# One Tryptophan, Two Antibody Chains: Questions on an Interface

The target has a single tryptophan, and both chains of the antibody reach it. Around it lie acidic residues, an exposed arginine and a glycine-rich loop, so one small face asks for several kinds of chemistry. The target is amidophosphoribosyltransferase from Rhodobacterales; the sequence may be one domain of it.

Every structure and verdict below is computed: it condenses how a structure prediction model sees the interface, and nothing here is a laboratory measurement.

Target sequence: MSATNPTTAQAATQTYQAPLRPMSLIGIFKGGDADRILMRNRGGDIVALVEGEPNDGLTLTEAGEGWAMVMEGATIHRLVIG

Starting antibody, heavy and light variable domains: VH: QVQLQQPGTDLVKPGASVKLSCKASGYIFTFRIMHWVKQRPGQGLEWIGNIDPMDDKINQNEKFKNKATLTVDKSSSTAYMHLSSLTSEDSAVYYCAIYIAGIPYWGQGTTLTVSS VL: DIVMTQSQKFMSTSVGDRVSVTCKASQNVGKKVAWYQQKPGQSPKALIYSASNRLSGVPDRFTGSGSGTDFTLTISDVQSEDLTEYFCEQTYNDRLTFGGGTKLEIK

Predicted starting complex, target first:
Amino acid sequence: MSATNPTTAQAATQTYQAPLRPMSLIGIFKGGDADRILMRNRGGDIVALVEGEPNDGLTLTEAGEGWAMVMEGATIHRLVIG
Amino acid sequence: QVQLQQPGTDLVKPGASVKLSCKASGYIFTFRIMHWVKQRPGQGLEWIGNIDPMDDKINQNEKFKNKATLTVDKSSSTAYMHLSSLTSEDSAVYYCAIYIAGIPYWGQGTTLTVSS
Amino acid sequence: DIVMTQSQKFMSTSVGDRVSVTCKASQNVGKKVAWYQQKPGQSPKALIYSASNRLSGVPDRFTGSGSGTDFTLTISDVQSEDLTEYFCEQTYNDRLTFGGGTKLEIK
Repeated sequence: MSATNPTTAQAATQTYQAPLRPMSLIGIFKGGDADRILMRNRGGDIVALVEGEPNDGLTLTEAGEGWAMVMEGATIHRLVIG
Repeated sequence: QVQLQQPGTDLVKPGASVKLSCKASGYIFTFRIMHWVKQRPGQGLEWIGNIDPMDDKINQNEKFKNKATLTVDKSSSTAYMHLSSLTSEDSAVYYCAIYIAGIPYWGQGTTLTVSS
Repeated sequence: DIVMTQSQKFMSTSVGDRVSVTCKASQNVGKKVAWYQQKPGQSPKALIYSASNRLSGVPDRFTGSGSGTDFTLTISDVQSEDLTEYFCEQTYNDRLTFGGGTKLEIK
């Protein structure tokens, strides 16, 4: 949650904005049959990818324990958690 | 052409330290984790650990946690493994390796001899 | 860690035979297994990746199969240069583990 609650706005400090990084990796779920990830897309929305299954113009092609390779059109993205 | 270039040999005395190098070319260095593997004469392959050049994250076999230190120099696309407190048990061939879409690429290995 | 077991340390065979080298993973690794050949004094040479895909330049007499926990490297029409050592490896996670090796010897 990146926005302050209106009822606390008078005392609030600056809101942390780290979650607004498009094309960022949120989580990796290693499975025996297929890997999955959660990531933010180019628009900042959270999408789930299953290895080899296109979704939202993105395809998870490889995943490790803290990194993922995601194809977007002709572009290959290497994403690390953080 | 993916290449991992390692020096062929190194000779060191017991108790010393050595820094082994692996110079990478033919791919985007920060896109692939660099692994290190040990093979003693006549024995199998042991995974030592790896380093992700993108964020310097290290995973290591517990057996080697106090023996090997892994670093990278992104500007020269070179990975390093520092081995400390050398004994005859450290005499082995040391390989670096990467994987691209499941395809393994290995260096030719550095033969380390710790003379007693 | 994922244990890769090659239960046969030595196998006897003859030129022209068909031989199968087996490898068992301690958990489901999908198809994330590679096979290597290693001749004395040489570095490992990759033969198979992703359980069944032959690397370029590897003769078609080498065939990989399996998924999950049980994997096989089959050599049809064994040649004299094939009488050497073979290792499996899981590449499922970044903590690589290798089988102990299987040495093919002349019968």

Numbering runs sequentially along each chain. Each round tries mutations on the template, the best design so far, and only a predicted improvement replaces it.

## The Arg78 strand and the acidic patch

Q: Round 1 makes heavy Met54Asp. Met54, in CDR-H2, packs on target Arg78 and Val80. Would you please tell me where this variant stands relative to the template in predicted binding?

A: Far behind it, so the template stays. The model finds no settled placement for Asp54, and its contacts can't be read. A likely reason is that aspartate is shorter and charged, giving up methionine's nonpolar cover.

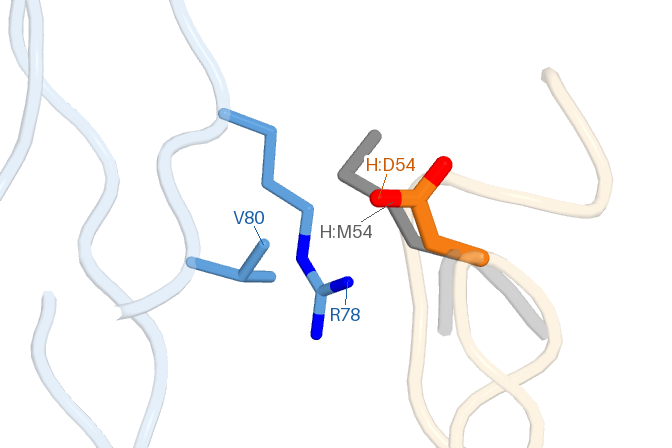
Heavy Met54Asp near target Arg78 and Val80, laid onto the earlier pose: old side chain gray, new one orange, target residues blue. Throughout, dashed lines are the polar contacts of just the one model drawn; some don't hold up in repeat predictions, and the text doesn't count them.

Q: Round 2 combines heavy Arg32Asn with light Lys32Val/Arg95Leu. Heavy Arg32 forms a salt bridge with target Glu62; light Lys32 does so with Asp35 and Glu51, though it also sits near the like-charged Lys30. Light Arg95 has no steady target contact. Does the set reduce the predicted hold on the target?

A: Yes, greatly, and the template is unchanged. None of the new side chains is placed reliably. Two positive charges facing acidic residues disappear, which probably matters, but the round can't divide the blame.

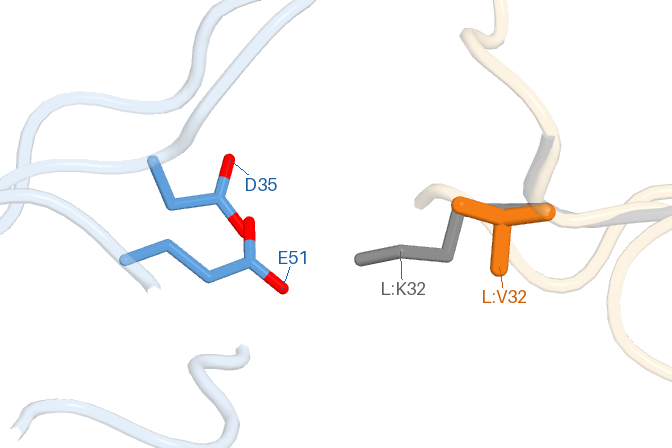
Light Lys32Val near target Asp35 and Glu51, laid onto the earlier pose.

Q: Round 3 pairs heavy Phe31Leu with light Gly30Ser. Phe31 packs on target Met69 and Arg78, and its backbone hydrogen-bonds Arg78. Gly30 shares a backbone-to-backbone hydrogen bond with target Gly32. Is the variant a weaker or stronger predicted partner?

A: Weaker, it appears, by a plain margin; the template stays. Neither replacement has a dependable modelled position. Leucine lacks the aromatic ring of phenylalanine, a possible cause, though Gly30Ser may contribute.

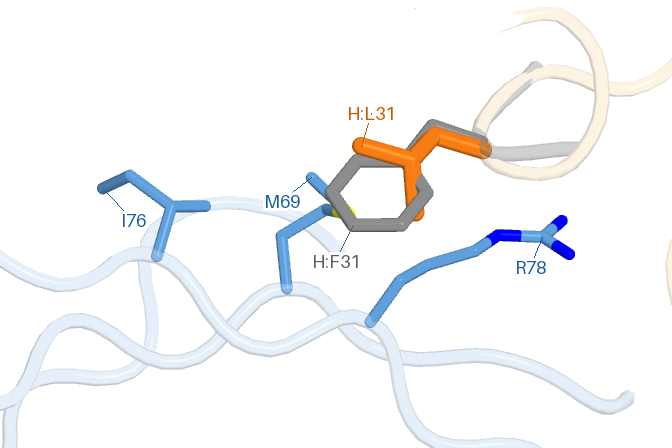
Heavy Phe31Leu near target Met69, Ile76 and Arg78, laid onto the earlier pose.

## Both chains, from Glu62 to the Lys30 loop

Q: Round 4 joins heavy Arg32Lys with light Asn28Ser/Tyr92Leu. Arg32 holds target Glu62 by a salt bridge, Asn28 packs on Gly32, and Tyr92 packs on Lys30 and Gly31 while its backbone hydrogen-bonds Lys30. Where does the variant stand against the template in predicted binding?

A: Behind it, plainly, so nothing is carried forward. The new contacts are too uncertain to describe. Lysine keeps arginine's positive charge, whereas leucine drops tyrosine's polar group; that loss may count, but the mutations aren't separated.

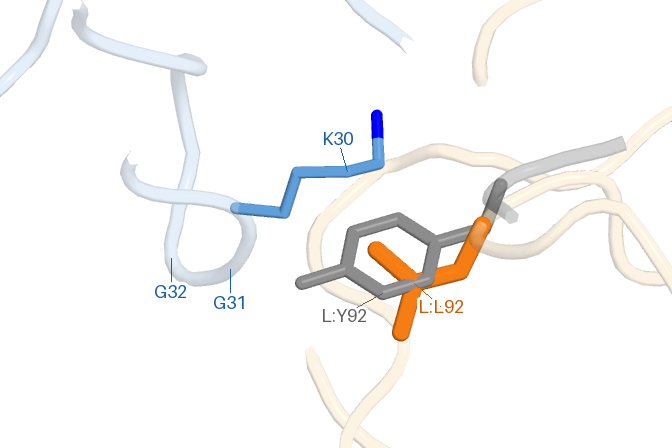
Light Tyr92Leu near target Lys30, Gly31 and Gly32.

Q: Round 5 brings heavy Thr30Asp/Met54Val and light Asp94Asn. The backbone of Thr30 hydrogen-bonds target Arg78, Met54 packs on Arg78 and Val80, and the side chain of Asp94 hydrogen-bonds Trp67 and the backbone of Glu65. I hope you don't mind my asking, but is the predicted hold reduced?

A: Yes, by a large amount, and the template remains. The model doesn't settle where the three new residues go. Valine offers less nonpolar bulk than methionine, one plausible contributor among three.

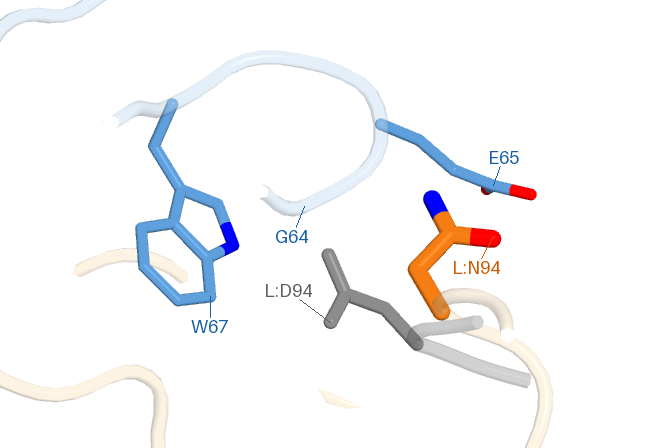
Light Asp94Asn near target Gly64, Glu65 and Trp67, laid onto the earlier pose.

Q: Round 6 tests heavy Asp52Ala with light Tyr92His. Asp52 forms a salt bridge with target Arg78. Tyr92 packs on Lys30 and Gly31, with a backbone hydrogen bond to Lys30. Is this a weaker or stronger predicted partner?

A: Much weaker, it appears; the template is kept. The model leaves both replacements unresolved. Alanine can't supply the negative charge that faces Arg78, a likely part of the loss, but the effect of histidine can't be isolated.

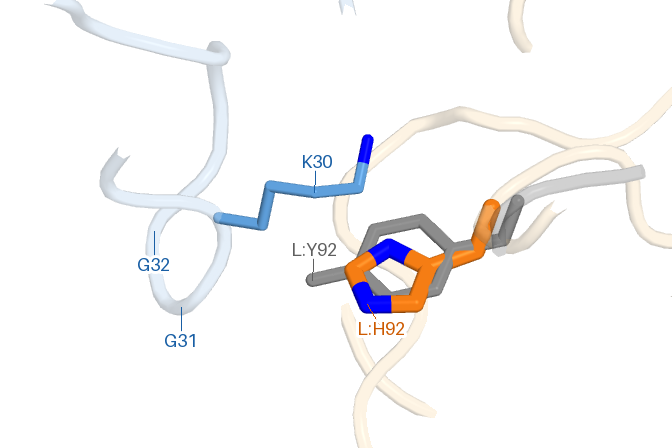
Light Tyr92His near target Lys30, Gly31 and Gly32.

Q: Round 7 changes only the light chain: Asn28Phe/Lys32Ser/Tyr92Phe. Asn28 packs on target Gly32, Lys32 bridges Asp35 and Glu51, and Tyr92 covers Lys30 and Gly31, its backbone hydrogen-bonding Lys30. Where does the variant stand in predicted binding?

A: Far behind the template, which stays as it is. No new contact can be trusted. Serine removes the positive charge facing two acidic residues, a probable contributor, though three mutations arrive together.

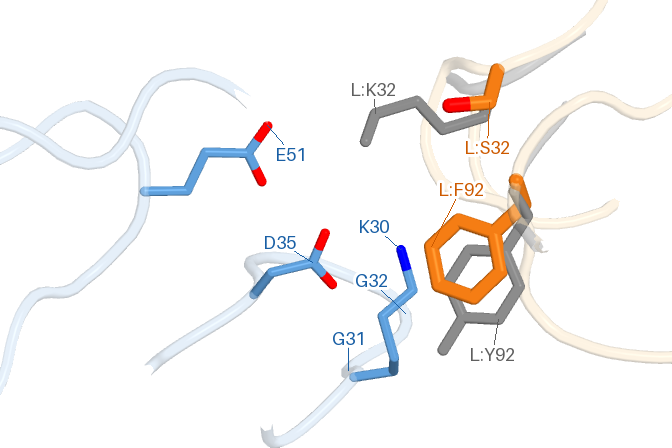
Light Tyr92Phe and Lys32Ser near target Lys30, Gly31, Gly32, Asp35 and Glu51, laid onto the earlier pose.

Q: Round 8 pairs heavy Ile100Tyr with light Asp94Tyr. Ile100, in CDR-H3, only brushes target Glu62. Asp94 hydrogen-bonds Trp67 and the backbone of Glu65. Does the pair loosen the predicted hold?

A: Yes, severely, so the template doesn't change. Both tyrosines lack a reliable modelled position. At 94, a bulky neutral side chain replaces a small acidic one, which may fit poorly; the share due to Ile100Tyr is unknown.

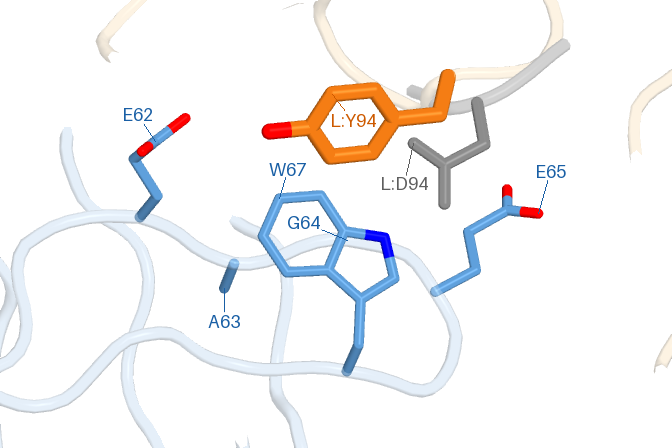
Light Asp94Tyr near target Glu62, Ala63, Gly64, Glu65 and Trp67, laid onto the earlier pose.

## Around Glu65 and Trp67

Q: Round 9 makes light Asn93Phe. Asn93, in CDR-L3, packs on target Glu65. Is the variant a weaker or stronger predicted partner?

A: Stronger, it appears, by a plain margin, and it becomes the template. Phe93 still packs on Glu65. Nearby, the side chain of Tyr92 gains a hydrogen bond to the backbone of Gly32, and the backbone of Asp94 gains one to Glu65, although Asp94 now also sits near that residue's like charge. Phenylalanine's larger surface probably helps.

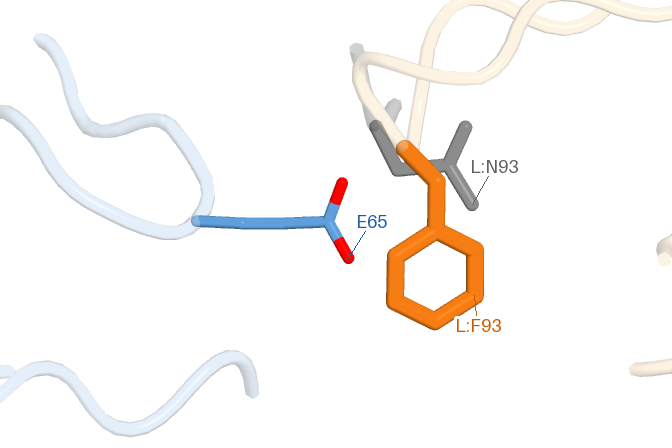
Light Asn93Phe beside target Glu65.

Q: Round 10 adds heavy Arg32Asn/Ile33Glu and light Asp94Ser. Arg32 bridges target Glu62, and Ile33 packs on Trp67. Asp94 hydrogen-bonds Trp67 and, through its backbone, Glu65, whose like charge is close. Where does the variant stand against the template in predicted binding?

A: Far behind, and the template is retained. The model commits to no position for the new side chains. Losing the positive charge opposite Glu62 is a plausible factor, but not one this round isolates.

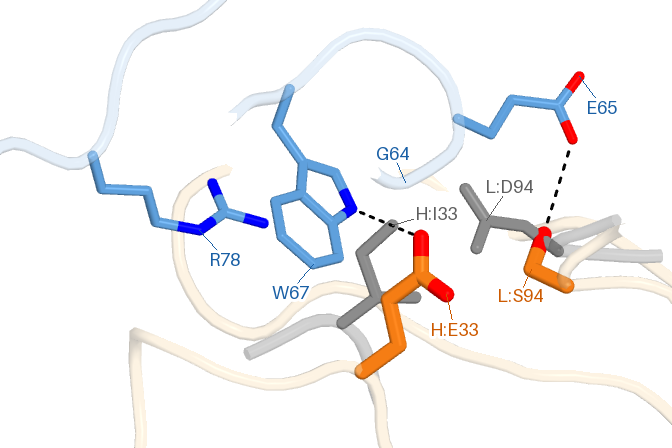
Light Asp94Ser and heavy Ile33Glu near target Gly64, Glu65, Trp67 and Arg78.

Q: Round 11 makes heavy Ile33Phe alone. Ile33, in CDR-H1, packs on target Trp67. Does the mutation reduce the predicted hold?

A: Yes, plainly, so isoleucine stays in the template. Phe33 still packs on Trp67, but contacts elsewhere vanish: the backbone hydrogen bonds from heavy Phe31 to Arg78 and from light Asp94 to Glu65, and heavy Met54's packing on Val80. The larger ring may disturb its surroundings.

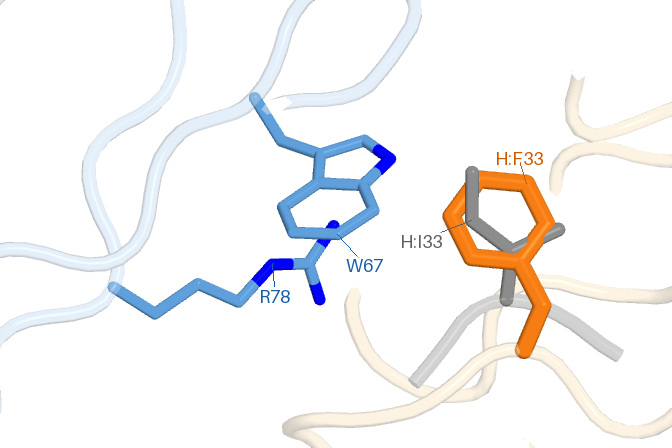
Heavy Ile33Phe near target Trp67 and Arg78.

Q: Round 12 combines heavy Ile33Asp/Tyr99Asn with light Gly30Asn. Ile33 packs on target Trp67, Tyr99 has no steady target contact, and Gly30 lies just within reach of Gly32 and Asp33. Is this a weaker or stronger predicted partner?

A: Much weaker, it appears; the template holds. The replacements' contacts remain unclear. Putting a charge where a nonpolar side chain meets Trp67 is a likely problem, though the other two mutations may add to it.

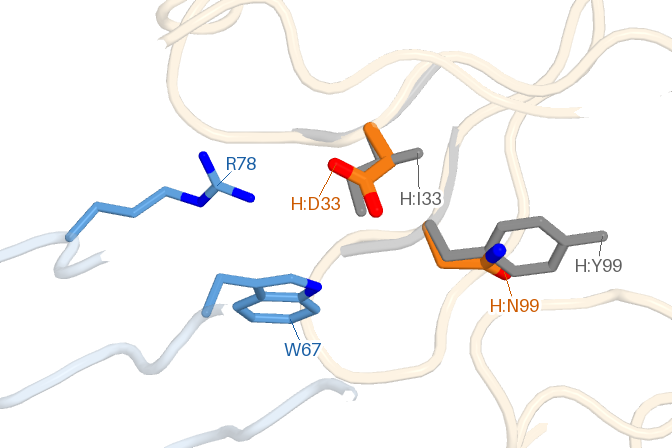
Heavy Ile33Asp and Tyr99Asn near target Trp67 and Arg78, laid onto the earlier pose.

## Met69, Ile76 and Arg78 beside Glu62

Q: Round 13 makes heavy Phe31Tyr/Ala101Met. Phe31 packs on target Met69 and Arg78, with a backbone hydrogen bond to Arg78. The backbone of Ala101, in CDR-H3, hydrogen-bonds Glu62. Where does the pair stand in predicted binding?

A: Ahead of the template, plainly, and both mutations are carried forward. Tyr31 keeps the earlier contacts, and its side chain adds a hydrogen bond to the backbone of Ile76. Met101 keeps its backbone bond and also packs on Glu62. Tyrosine's extra polar group and methionine's extra bulk may both help; their shares are unknown.

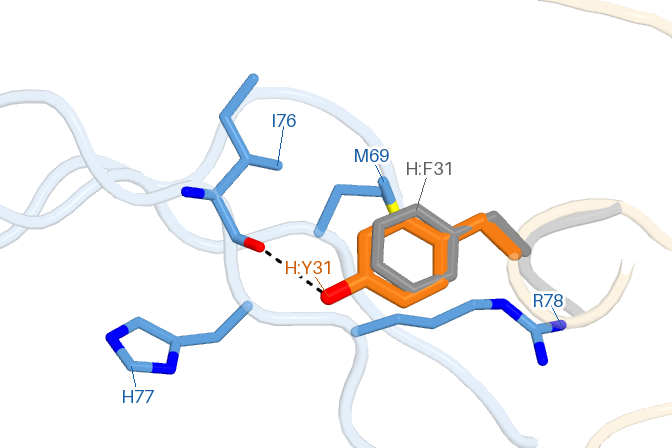
Heavy Phe31Tyr near target Met69, Ile76, His77 and Arg78.

Q: Round 14 sets heavy Tyr31Asp/Ile33His beside light Asp94Asn. Tyr31 has the contacts just described, and Ile33 packs on target Trp67. Asp94 hydrogen-bonds Trp67 and, through both side chain and backbone, Glu65, despite their like charges. Does the set reduce the predicted hold?

A: Yes, heavily, and the template is untouched. The model can't place the substitutes dependably. Aspartate has no aromatic ring to cover Met69, a probable cost, but all three mutations remain suspects.

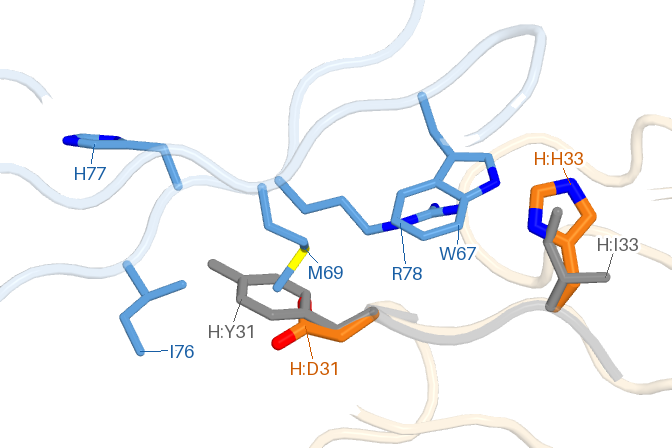
Heavy Tyr31Asp and Ile33His near target Trp67, Met69, Ile76, His77 and Arg78, laid onto the earlier pose.

## The light-chain loops and the CDR-H2 edge

Q: Round 15 makes light Asp94Trp alone. Asp94 still hydrogen-bonds target Trp67 and Glu65. Is the variant a weaker or stronger predicted partner?

A: Far weaker, it appears, so Asp94 stays. The position of Trp94 is unresolved. With no companion mutation, the predicted loss belongs to this change; tryptophan is much larger and lacks the negative charge, so it probably can't replace aspartate's polar contacts.

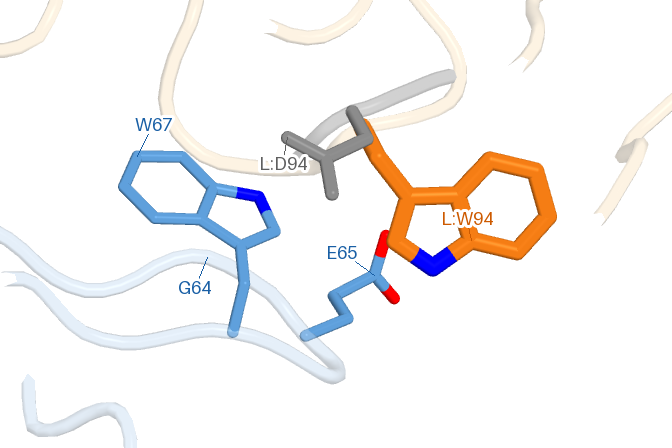
Light Asp94Trp near target Gly64, Glu65 and Trp67, laid onto the earlier pose.

Q: Round 16 makes light Val29Ile. Val29, in CDR-L1, lies at the margin of contact with target Gly32. Where does it stand in predicted binding?

A: About level with the template, which keeps valine. Ile29 remains marginal, while neighboring Gly30 gains a backbone-to-backbone hydrogen bond with Gly32. The swap is small and nonpolar on both sides, which fits the small effect.

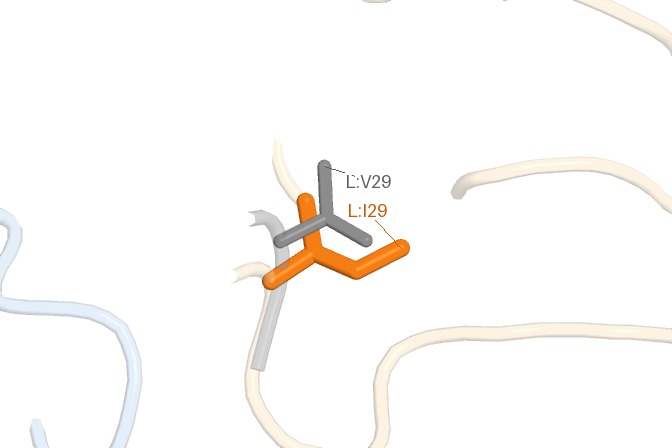
Light Val29Ile, with no target residue close enough to be drawn.

Q: Round 17 unites heavy Asp55Ile/Asn59Gln and light Tyr92His. Asp55 barely reaches target Val80, and Asn59 has no steady target contact. Tyr92 packs on Lys30 and Gly32; its backbone hydrogen-bonds Lys30, and its side chain hydrogen-bonds the backbones of Gly31 and Gly32. Does the set reduce the predicted hold?

A: No, the hold becomes plainly firmer, and all three mutations enter the template. Gln59 hydrogen-bonds Glu65, while Ile55 stays marginal. His92 keeps its Lys30 contacts but loses those to the glycines. Heavy Met101 gains packing on Thr61; Met54 loses Val80. Glutamine's longer polar side chain may help, but the credit is shared.

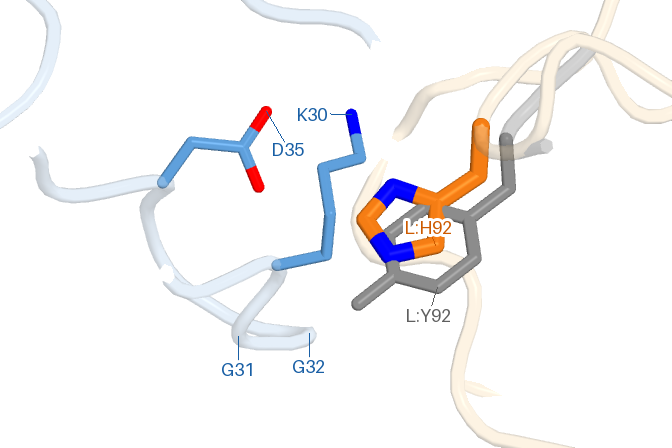
Light Tyr92His near target Lys30, Gly31, Gly32 and Asp35.

The overall best is this last template, predicted to bind far better than the starting antibody.

Best design, heavy and light variable domains: VH: QVQLQQPGTDLVKPGASVKLSCKASGYIFTYRIMHWVKQRPGQGLEWIGNIDPMIDKIQQNEKFKNKATLTVDKSSSTAYMHLSSLTSEDSAVYYCAIYIMGIPYWGQGTTLTVSS VL: DIVMTQSQKFMSTSVGDRVSVTCKASQNVGKKVAWYQQKPGQSPKALIYSASNRLSGVPDRFTGSGSGTDFTLTISDVQSEDLTEYFCEQTHFDRLTFGGGTKLEIK

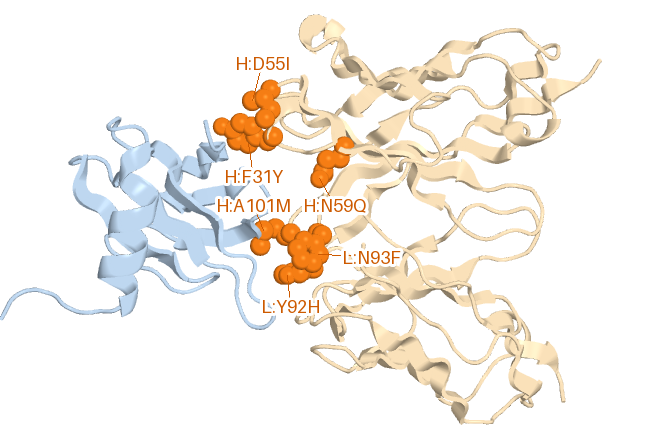
The whole final complex, target pale blue and binder pale orange, with side chains that differ from the start as orange spheres.

## What this face asks of a binder

The clearest predicted demands come from single mutations. Light 94 favors aspartate beside Trp67 and Glu65: tryptophan alone fails badly, and every set replacing Asp94 loses. Heavy 33 favors isoleucine against Trp67; phenylalanine is worse, and sets with acidic residues or histidine also lose. Heavy 54 favors methionine over aspartate. Light 93 gains from phenylalanine.

Other lessons are less certain because mutations came together. The predictions favor positive charge at heavy 32 and light 32, facing target acids, and negative charge at heavy 52, facing Arg78. At heavy 31 they favor an aromatic side chain, with tyrosine in the best design. Heavy Met101 and Gln59 belong to winning sets, without proof of their separate worth. Light 92 depends on its company: histidine appears in one losing set and one winning set. Light 30 seems best left as glycine.

Overall, the predictions favor nonpolar contact at Trp67 from the heavy chain, matched opposite charges at Glu62 and Arg78, and a compact acid at light 94. They warn against removing those charges or crowding that acid's place.